Client: The target is a bacterial N-acetyltransferase domain-containing protein, with this sequence: MCLELTYAYEEPEEIRSLFQEYTELLLANEPAFRQYLDLQHYDQETAHPERKYGLPEGRLYLARWDGAAAGCGALRSLDSRRCELKRLYVRPAFRGRRIGEALLRRLLEDARAMGCRAVLLDTLPSLSSALRLYRRFGFYDIPRYNDSPLASTIYLQLDL

The starting design is a 64-residue minibinder: ETMMERLMEEAPDPKALYEALMAERARREAAGGPAAAEGGEFSEEEDELIEIALEILFEYLSSQ

The two are predicted to dock like this:
């Protein structure tokens, strides 16, 4: 009666709101930050998540807690053997309820069903609770696998 | 003038701002964090804004 995970493709406004929550919060507090973002390009990517995470090569889930949108998570194919986990997010008000764990389990189940032999991710080192979750699931450190300009990025892999 | 405004003066682009925020976060951790919310050197609100900005810049720069 509390947690539901559904495909988010028919809920575009809710998924967009989750994708943009932190951006809107920061800009309300620090409007000058806007100069660092190409918001037109960024908005287009968040408005059409099915372009990156659509079936059958991707997944995009919405998590609801007692009917309220609480978080999301995404998966996309990188190639015939590897999937990438993206956009794992739980709203602050809904943290501490293992929603992130539930999203991760579901995305890993889908990665296996898609035929992936490994799931990769990149993440920011400051999120220690997310890192503990990934480590608990068996993700281990790997060399960078993308063209990100950020030297501090942590890259992880889980073998399926 | 906010902490974020000071960092922005030294950061001409999003990658530079990301690096400045990472450095500021490290400096605050080395100083023991918000030692006392009322009388400490750093506020909890500023620490949260640093984390939020880092997450936004990470997603933005990684999506380029």
């Amino acid at each position: 009666m509390c947690l539901e995970l559904t495909y988010a493709y028919e809920e575009p406004e809710e998924i967009r709101s989750l994708f943009q929550e932190y951006t809107e919060l920061l800009l309300a507090n620090e409007p000058a930050f806007r100069q660092y973002l190409d918001l037109q390009h960024y908005d287009q990517e968040t408005a059409h998540p099915e372009r990156k995470y659509g079936l059958p090569e991707g997944r995009l889930y919405l998590a609801r807690w007692d009917g309220a949108a609480a978080g999301c998570g995404a998966l996309r194919s990188l190639d015939s053997r590897r999937c990438e986990l993206k956009r794992l997010y739980v709203r602050p008000a809904f943290r501490g309820r293992r929603i992130g764990e539930a999203l991760l389990r579901r995305l890993l189940e889908d990665a296996r069903a898609m035929g992936c032999r490994a799931v990769l991710l990149d993440t920011l080192p400051s999120l220690s609770s997310a890192l503990r979750l990934y480590r608990r699931f068996g993700f281990y450190d790997i060399p960078r696998y993308n063209d990100s300009p950020l030297a501090s990025t942590i890259y992880l892999q889980l073998d399926l | 003038e906010t902490m974020m405004e000071r960092l922005m003066e030294e950061a001409p682009d999003p990658k530079a701002l990301y690096e400045a925020l990472m450095a500021e976060r490290a400096r605050r951790e080395a100083a023991g964090g918000p030692a006392a919310a009322e009388g400490g050197e750093f506020s909890e609100e500023e620490d949260e804004l640093i984390e939020i900005a880092l997450e936004i810049l990470f997603e933005y720069l990684s999506s380029q």

Consultant: All the structures and binding effects here come from computation, not from measurement.

Client: The first round changes Y to D at position 18, E to I at position 55, F to I at position 58 and Y to M at position 60. What happens?

Consultant: The binder's Y18 touches target L124 and L150 and hydrogen-bonds to S152, while its E55 lies against target Y22 and L127. Its F58 nestles among target D122, T123, L124, L150 and T153. Its Y60 meets target L37, D38 and Y42, hydrogen-bonding to the D38 backbone. Predicted binding is weaker, with no reliable placement on the target. Losing so much aromatic surface may hurt, but no single substitution can be blamed. The starting design remains the template, the best so far on which each round builds.

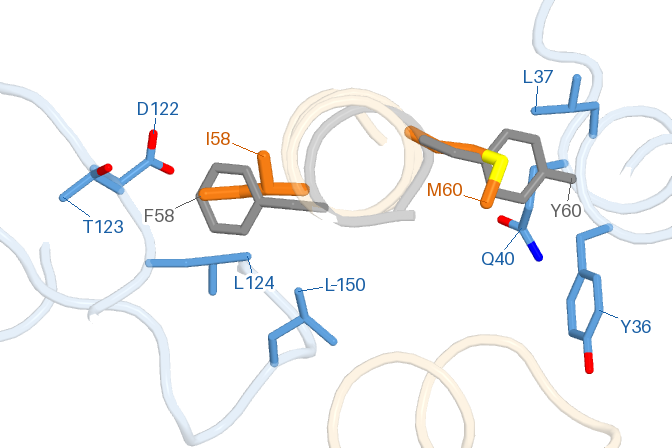
F to I at position 58 and Y to M at position 60 near target L37, L124 and L150, with old side chains gray, new ones orange and target residues blue. Throughout, dashed lines are the polar contacts of just the one model drawn; some don't hold up in repeat predictions, and the text doesn't count them.

Client: What about F to H at position 58 alone?

Consultant: That replaces the phenyl ring beside target L124 and L150, and gives a poorer predicted binder with an uncertain pose. Histidine is smaller and more polar, which probably suits those leucines less well.

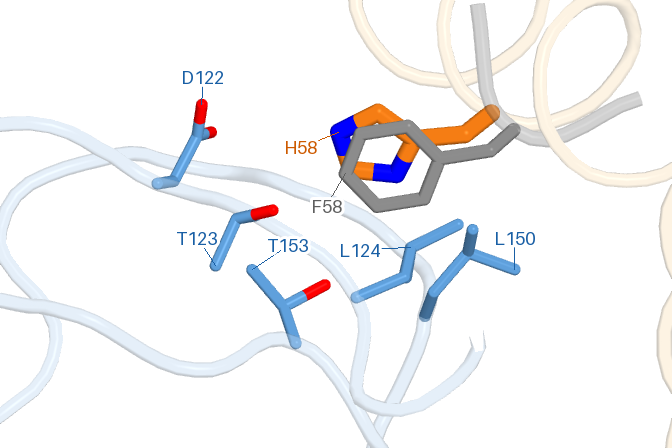
F to H at position 58, with target D122, T123, L124, L150 and T153.

Client: And L to W at position 57?

Consultant: The binder's L57, in its third helix, rests against target F33. Predicted binding is much weaker, and no dependable complex emerges. The large indole may not fit the space that leucine fills.

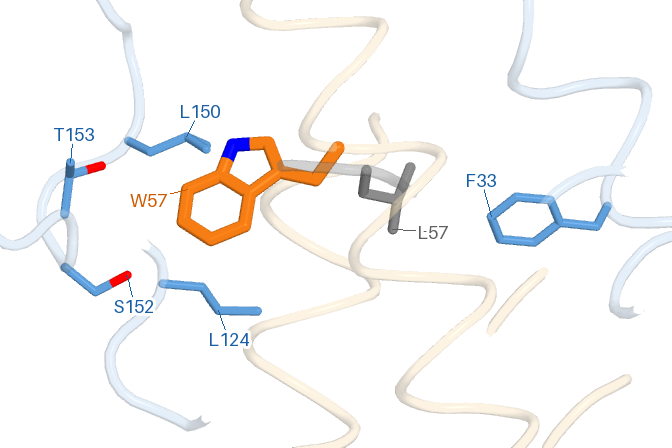
L to W at position 57, overlaid on the template's pose, with target F33, L124 and L150.

Client: How does I to H at position 56 fare?

Consultant: The isoleucine touches Y22, T23, L26 and F33 on the target's helices. The variant is a poorer predicted binder and cannot be placed with confidence. A polar ring is likely a bad match for this mostly hydrophobic patch.

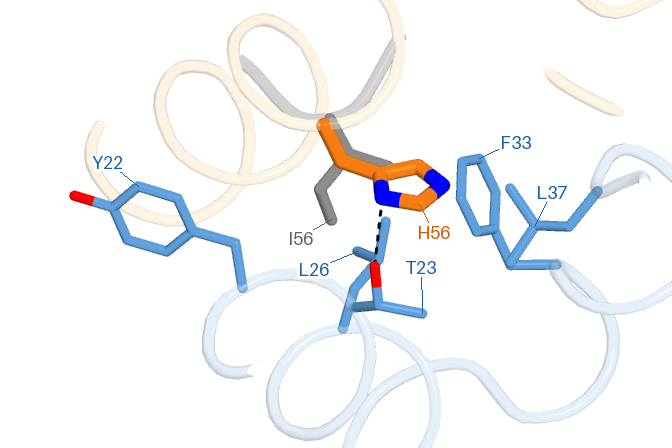
I to H at position 56, with target Y22, T23, L26 and F33.

Client: What does L to W at position 54 do?

Consultant: This third-helix leucine only grazes target L124. With tryptophan, predicted binding is weaker and the pose is unresolved. So light a contact hardly explains that, though the added bulk could crowd the interface or the binder's own fold.

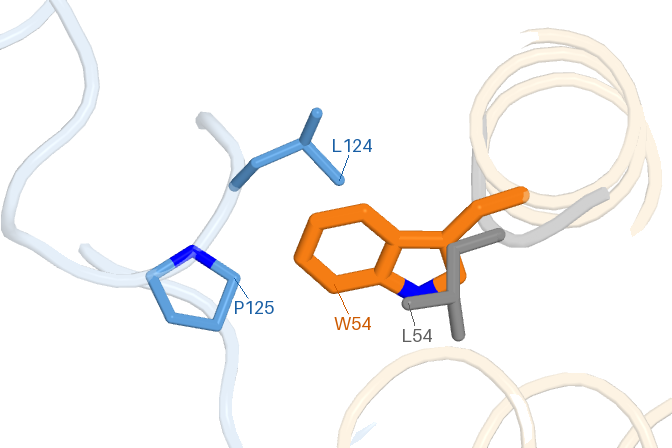
L to W at position 54, with target L124 and P125.

Client: Suppose we change K to E at position 15?

Consultant: The lysine, in the binder's second helix, leans on P149 in a target loop. The result is a poorer predicted binder with no settled orientation. Glutamate reverses the charge and offers a shorter hydrocarbon stretch to the proline, and either could matter.

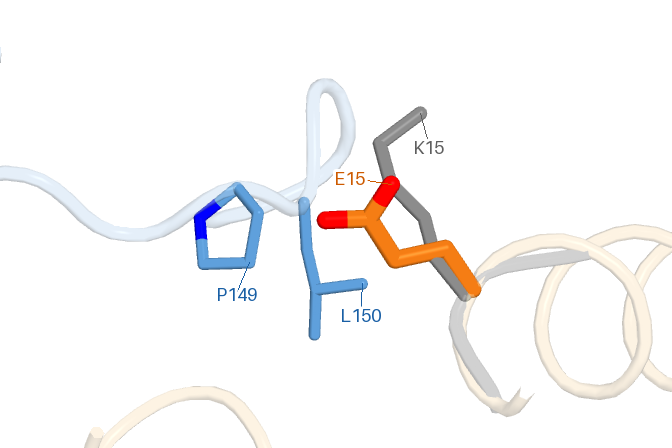
K to E at position 15, with target P149 and L150.

Client: How about M to R at position 4?

Consultant: This first-helix methionine lies against target E30. Predicted binding is weaker, without a trustworthy pose. Arginine could in principle pair with the glutamate, but methionine's nonpolar surface may be worth more here.

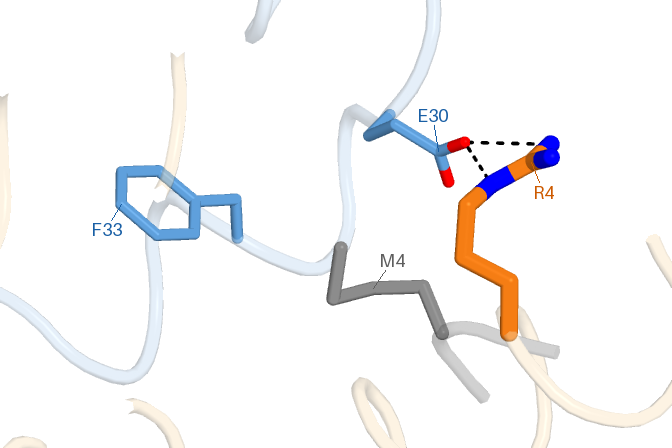
M to R at position 4, with target E30 and F33.

Client: What comes of combining E to G at position 45, I to F at position 52, E to D at position 55 and F to A at position 58?

Consultant: The binder's E45 has no consistent partner, and its I52 touches target Y22 and L25. Its E55 meets target Y22 and L127, and its F58 occupies the patch around target L124. Together the substitutions make a poorer predicted binder whose position is unclear. Glycine can loosen a helix and the others reshape the contact face, but their effects cannot be separated.

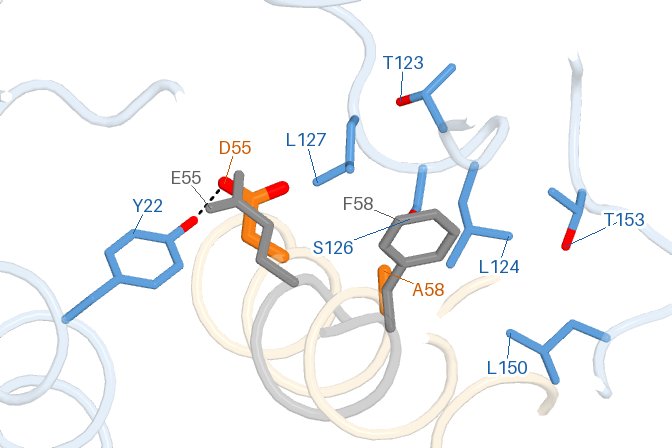
F to A at position 58 and E to D at position 55, with target Y22, L124, L127 and L150.

Client: And P to V at position 14?

Consultant: The proline sits against target Y36, near the start of the binder's second helix. Valine makes predicted binding weaker and leaves the docking uncertain. Proline may both start that helix well and present a rigid surface to the tyrosine.

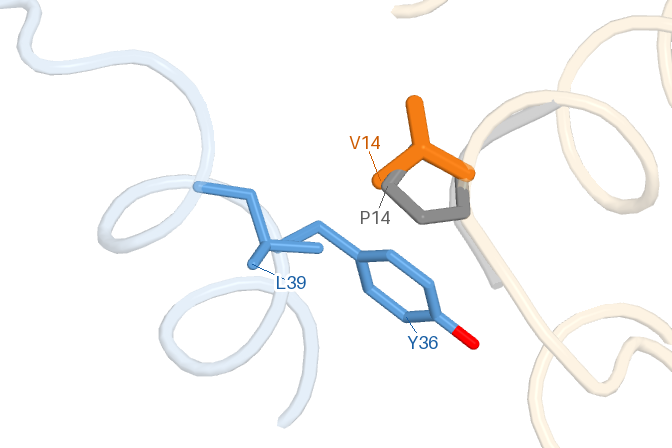
P to V at position 14, with target Y36 and L39.

Client: What about L to M at position 17?

Consultant: This second-helix leucine touches target F33 and Y36. With methionine, predicted binding is stronger. It keeps both partners, while binder M4 gains contact with target F33, binder A53 reaches target L26, and binder I56 loses touch with F33. The flexible side chain probably lets the binder settle better around the aromatic rings. This variant becomes the template.

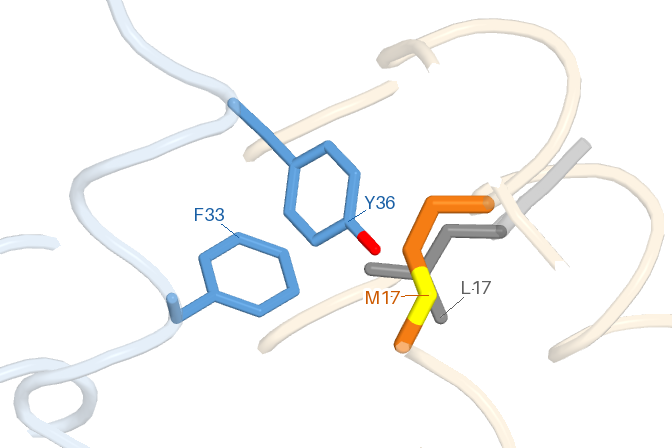
L to M at position 17, with target F33 and Y36.

Client: On that template, what does F to H at position 58 do?

Consultant: The phenylalanine still lies in the patch around target L124 and L150. The variant is a much poorer predicted binder, with no credible pose. The polar ring again seems mismatched to the leucines.

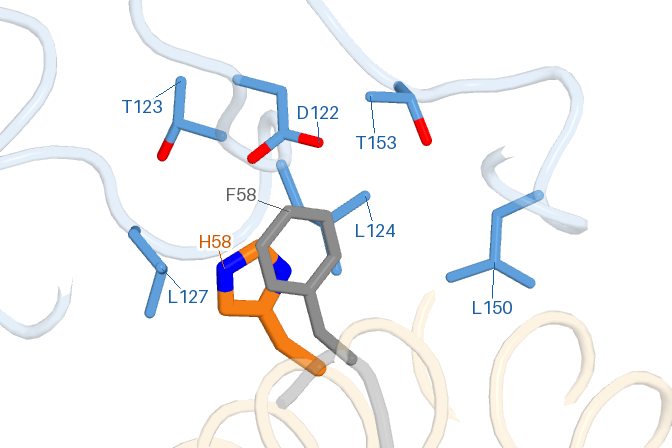
F to H at position 58, with target T123, L124, L127 and L150.

Client: How do R to K at position 25, I to N at position 56, L to G at position 57 and S to A at position 63 work together?

Consultant: The binder's R25 hydrogen-bonds to target S126, and its I56 now touches target Y22, T23, L26 and L37. Its L57 meets target F33, and its S63 brushes target E45 and K52. Predicted binding is far weaker, and no arrangement is convincing. Removing neighboring hydrophobic side chains at 56 and 57 is a plausible cause, though this round cannot isolate it.

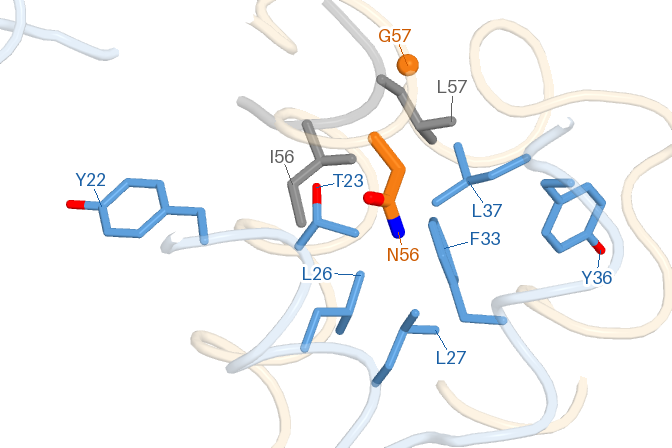
I to N at position 56 and L to G at position 57, overlaid on the template's pose, with target Y22, L26 and F33.

Client: What about L to M at position 57?

Consultant: The leucine's partner is still target F33. Methionine gives a much poorer predicted binder that lacks a well-defined pose. Since both it and tryptophan are hydrophobic, this site appears to need leucine's particular shape. The swap that helps at position 17 does not transfer, even beside the same target ring.

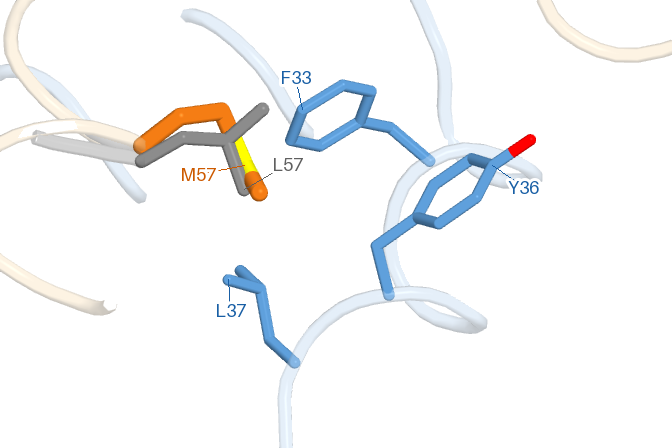
L to M at position 57, with target F33, Y36 and L37.

Client: And Y to Q at position 60?

Consultant: The tyrosine touches target L37 and Y42 and hydrogen-bonds to the backbone of target D38. Glutamine yields a better predicted binder. It hydrogen-bonds to the backbones of both Y36 and D38 on the target and lies against L37 and D38. Elsewhere, binder L21 gains target F33 and binder I56 loses target L37. An amide can both donate and accept hydrogen bonds, which likely suits this stretch of backbone. Q60 joins M17 in the template.

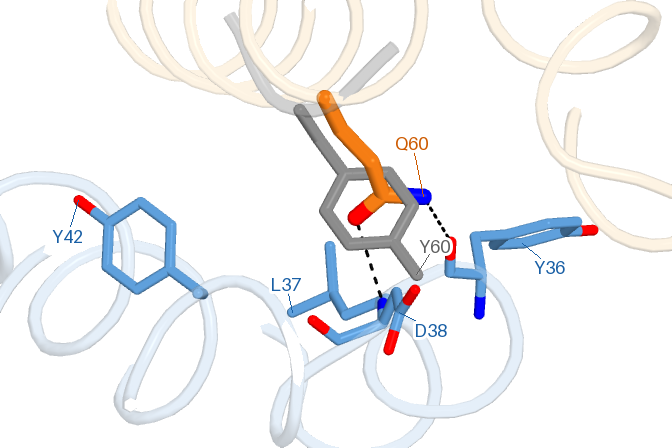
Y to Q at position 60, with target Y36, L37, D38 and Y42.

Client: With those in place, how does F to H at position 58 fare?

Consultant: The phenylalanine has the same partners, from target D122 to T153. Predicted binding is much weaker, and the placement is again unreliable. Gains elsewhere apparently cannot offset a polar ring here.

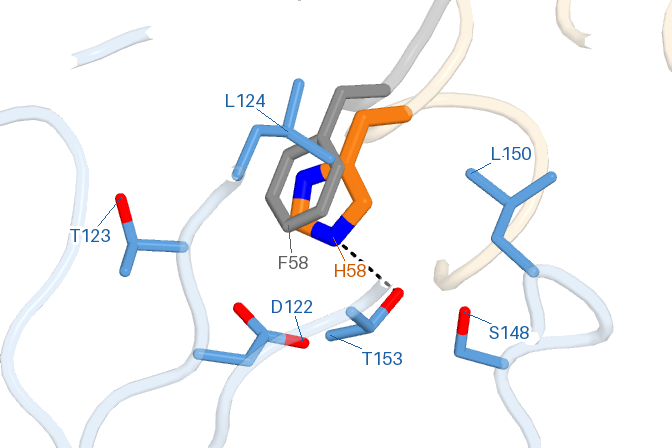
F to H at position 58, with target D122, L124, S148 and L150.

Client: What happens with E to Y at position 55?

Consultant: The glutamate lies against target Y22 and L127. The variant is a far poorer predicted binder, with no clear docking. Tyrosine may be too bulky, or the lost negative charge may matter with target R87 nearby.

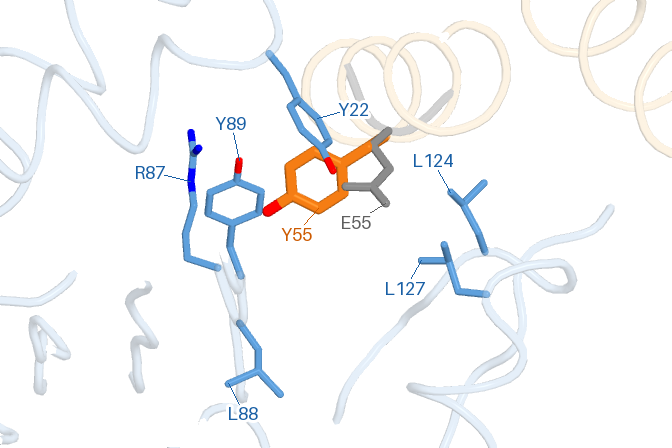
E to Y at position 55, overlaid on the template's pose, with target Y22, R87 and L127.

Client: And F to A at position 58 by itself?

Consultant: This removes the ring that spans target D122, T123, L124, L150 and T153. Predicted binding is weaker. The complex still has a defined pose, but alanine reaches only target L124 and L127. Binder K15 gains target L150 and binder Y18 hydrogen-bonds to target S126, while binder M8 loses its backbone hydrogen bond to target Y36. Underfilling the patch seems to cost less than putting histidine in it, but the template keeps phenylalanine.

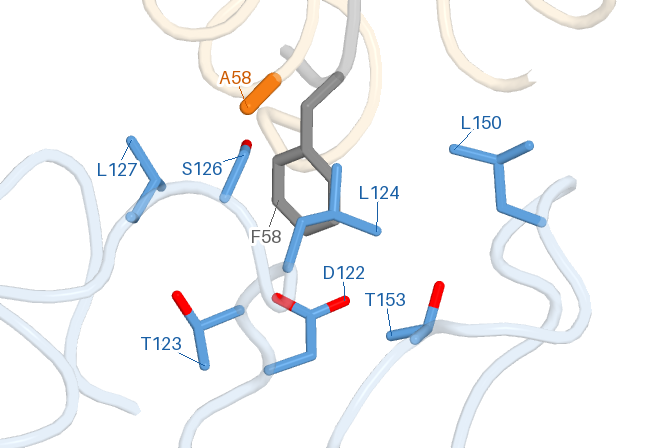
F to A at position 58, with target L124, L127, L150 and T153.

Client: What about A to V at position 11, D to N at position 13, R to L at position 25 and I to F at position 56?

Consultant: In a binder loop, A11 makes a backbone hydrogen bond to target Y36, and D13 skims the same tyrosine. Binder R25 hydrogen-bonds to target S126, and binder I56 touches target Y22, T23 and L26. The combination is a much poorer predicted binder. The loop contacts persist, but binder L25 hardly reaches S126. Binder F56 trades target L26 for Y42, including a backbone hydrogen bond. Binder L49 and I52 gain target L25 and L26 respectively, and binder M8 loses its hydrogen bond to Y36. The larger ring may shift the helix unfavorably, but the cause is not isolated.

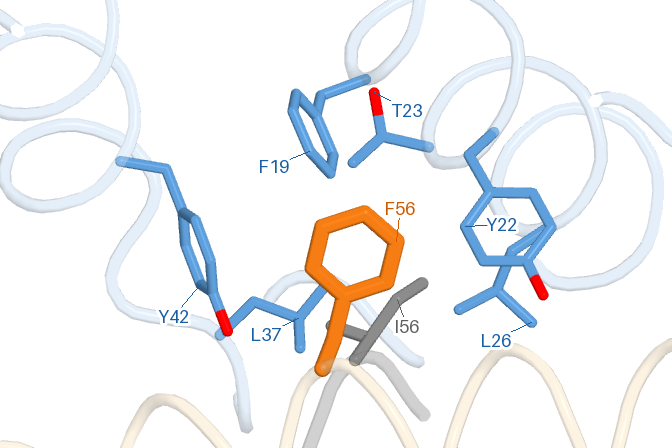
I to F at position 56, with target Y22, T23, L26 and Y42.

Client: And E to Q at position 5, R to Q at position 25, I to V at position 56 and S to N at position 62?

Consultant: Binder E5 sits near the like-charged target E30, and binder R25 hydrogen-bonds to target S126. Binder I56 touches target Y22, T23 and L26, while binder S62 has only faint contact with target D122, S148 and L150. Predicted binding is stronger. In the binder, Q5 and Q25 just brush E30 and S126, V56 keeps Y22 and L26, and N62 hydrogen-bonds to target S148. Binder M8 also gains target E30, and binder L49 gains target L26. Relieved repulsion and the new hydrogen bond may both help, though no substitution earns the credit alone. Arginine's bonds to S126 appear dispensable. The whole set enters the template.

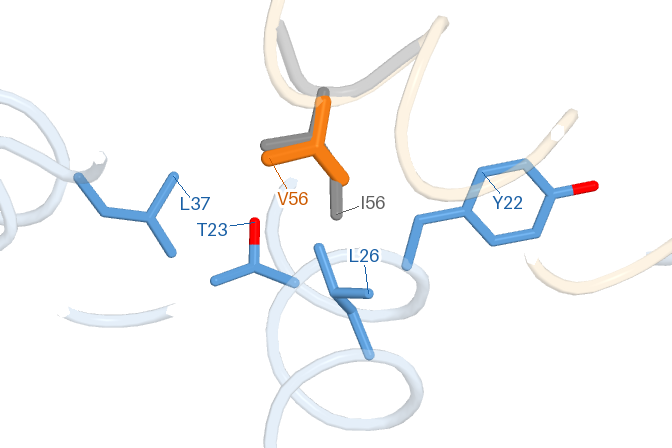
I to V at position 56, with target Y22, T23, L26 and L37.

Client: Which design is best overall?

Consultant: This latest template, which carries Q5, M17, Q25, V56, Q60 and N62. It is a far better predicted binder than the start, with a confidently modelled interface. Its sequence is: ETMMQRLMEEAPDPKAMYEALMAEQARREAAGGPAAAEGGEFSEEEDELIEIALEVLFEQLNSQ

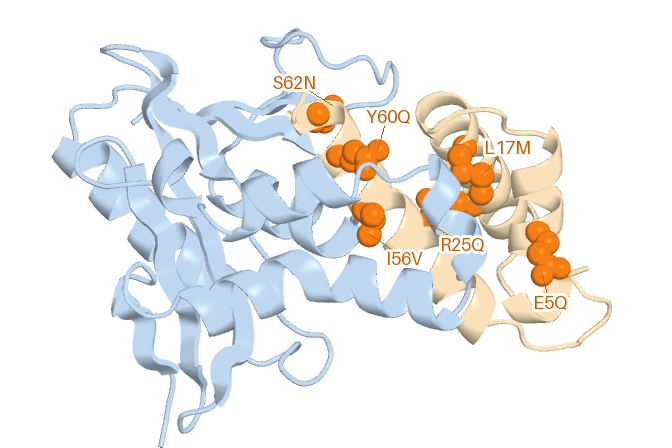
The whole final complex, with the target pale blue, the binder pale orange and side chains that differ from the start as orange spheres.

Client: So what does this target want from a binder?

Consultant: The predictions favor well-fitted hydrophobic side chains on two patches. Target Y22, L26, F33 and Y36 take methionines at binder positions 4, 8 and 17, proline at 14, leucine at 57 and a compact branched residue, valine or isoleucine, at 56. Target L124 and L150 take phenylalanine at binder position 58, supported by Y18 and L61.

Around these patches, the predictions favor glutamine at binder position 60 for the target's backbone at Y36 and D38, along with the original lysine at 15 and glutamate at 55. Binder E51 hydrogen-bonds to target S126 and binder E59 forms a salt bridge with target R87, though neither is varied. A neutral residue at binder position 5 and asparagine at 62 look useful, but only on evidence from a combined round.

The predictions argue against histidine at binder positions 56 and 58, alanine at 58, arginine at 4 and large rings at 54, 55 and 57. Hydrophobicity alone is not enough, since even methionine in place of leucine at 57 makes predicted binding much weaker.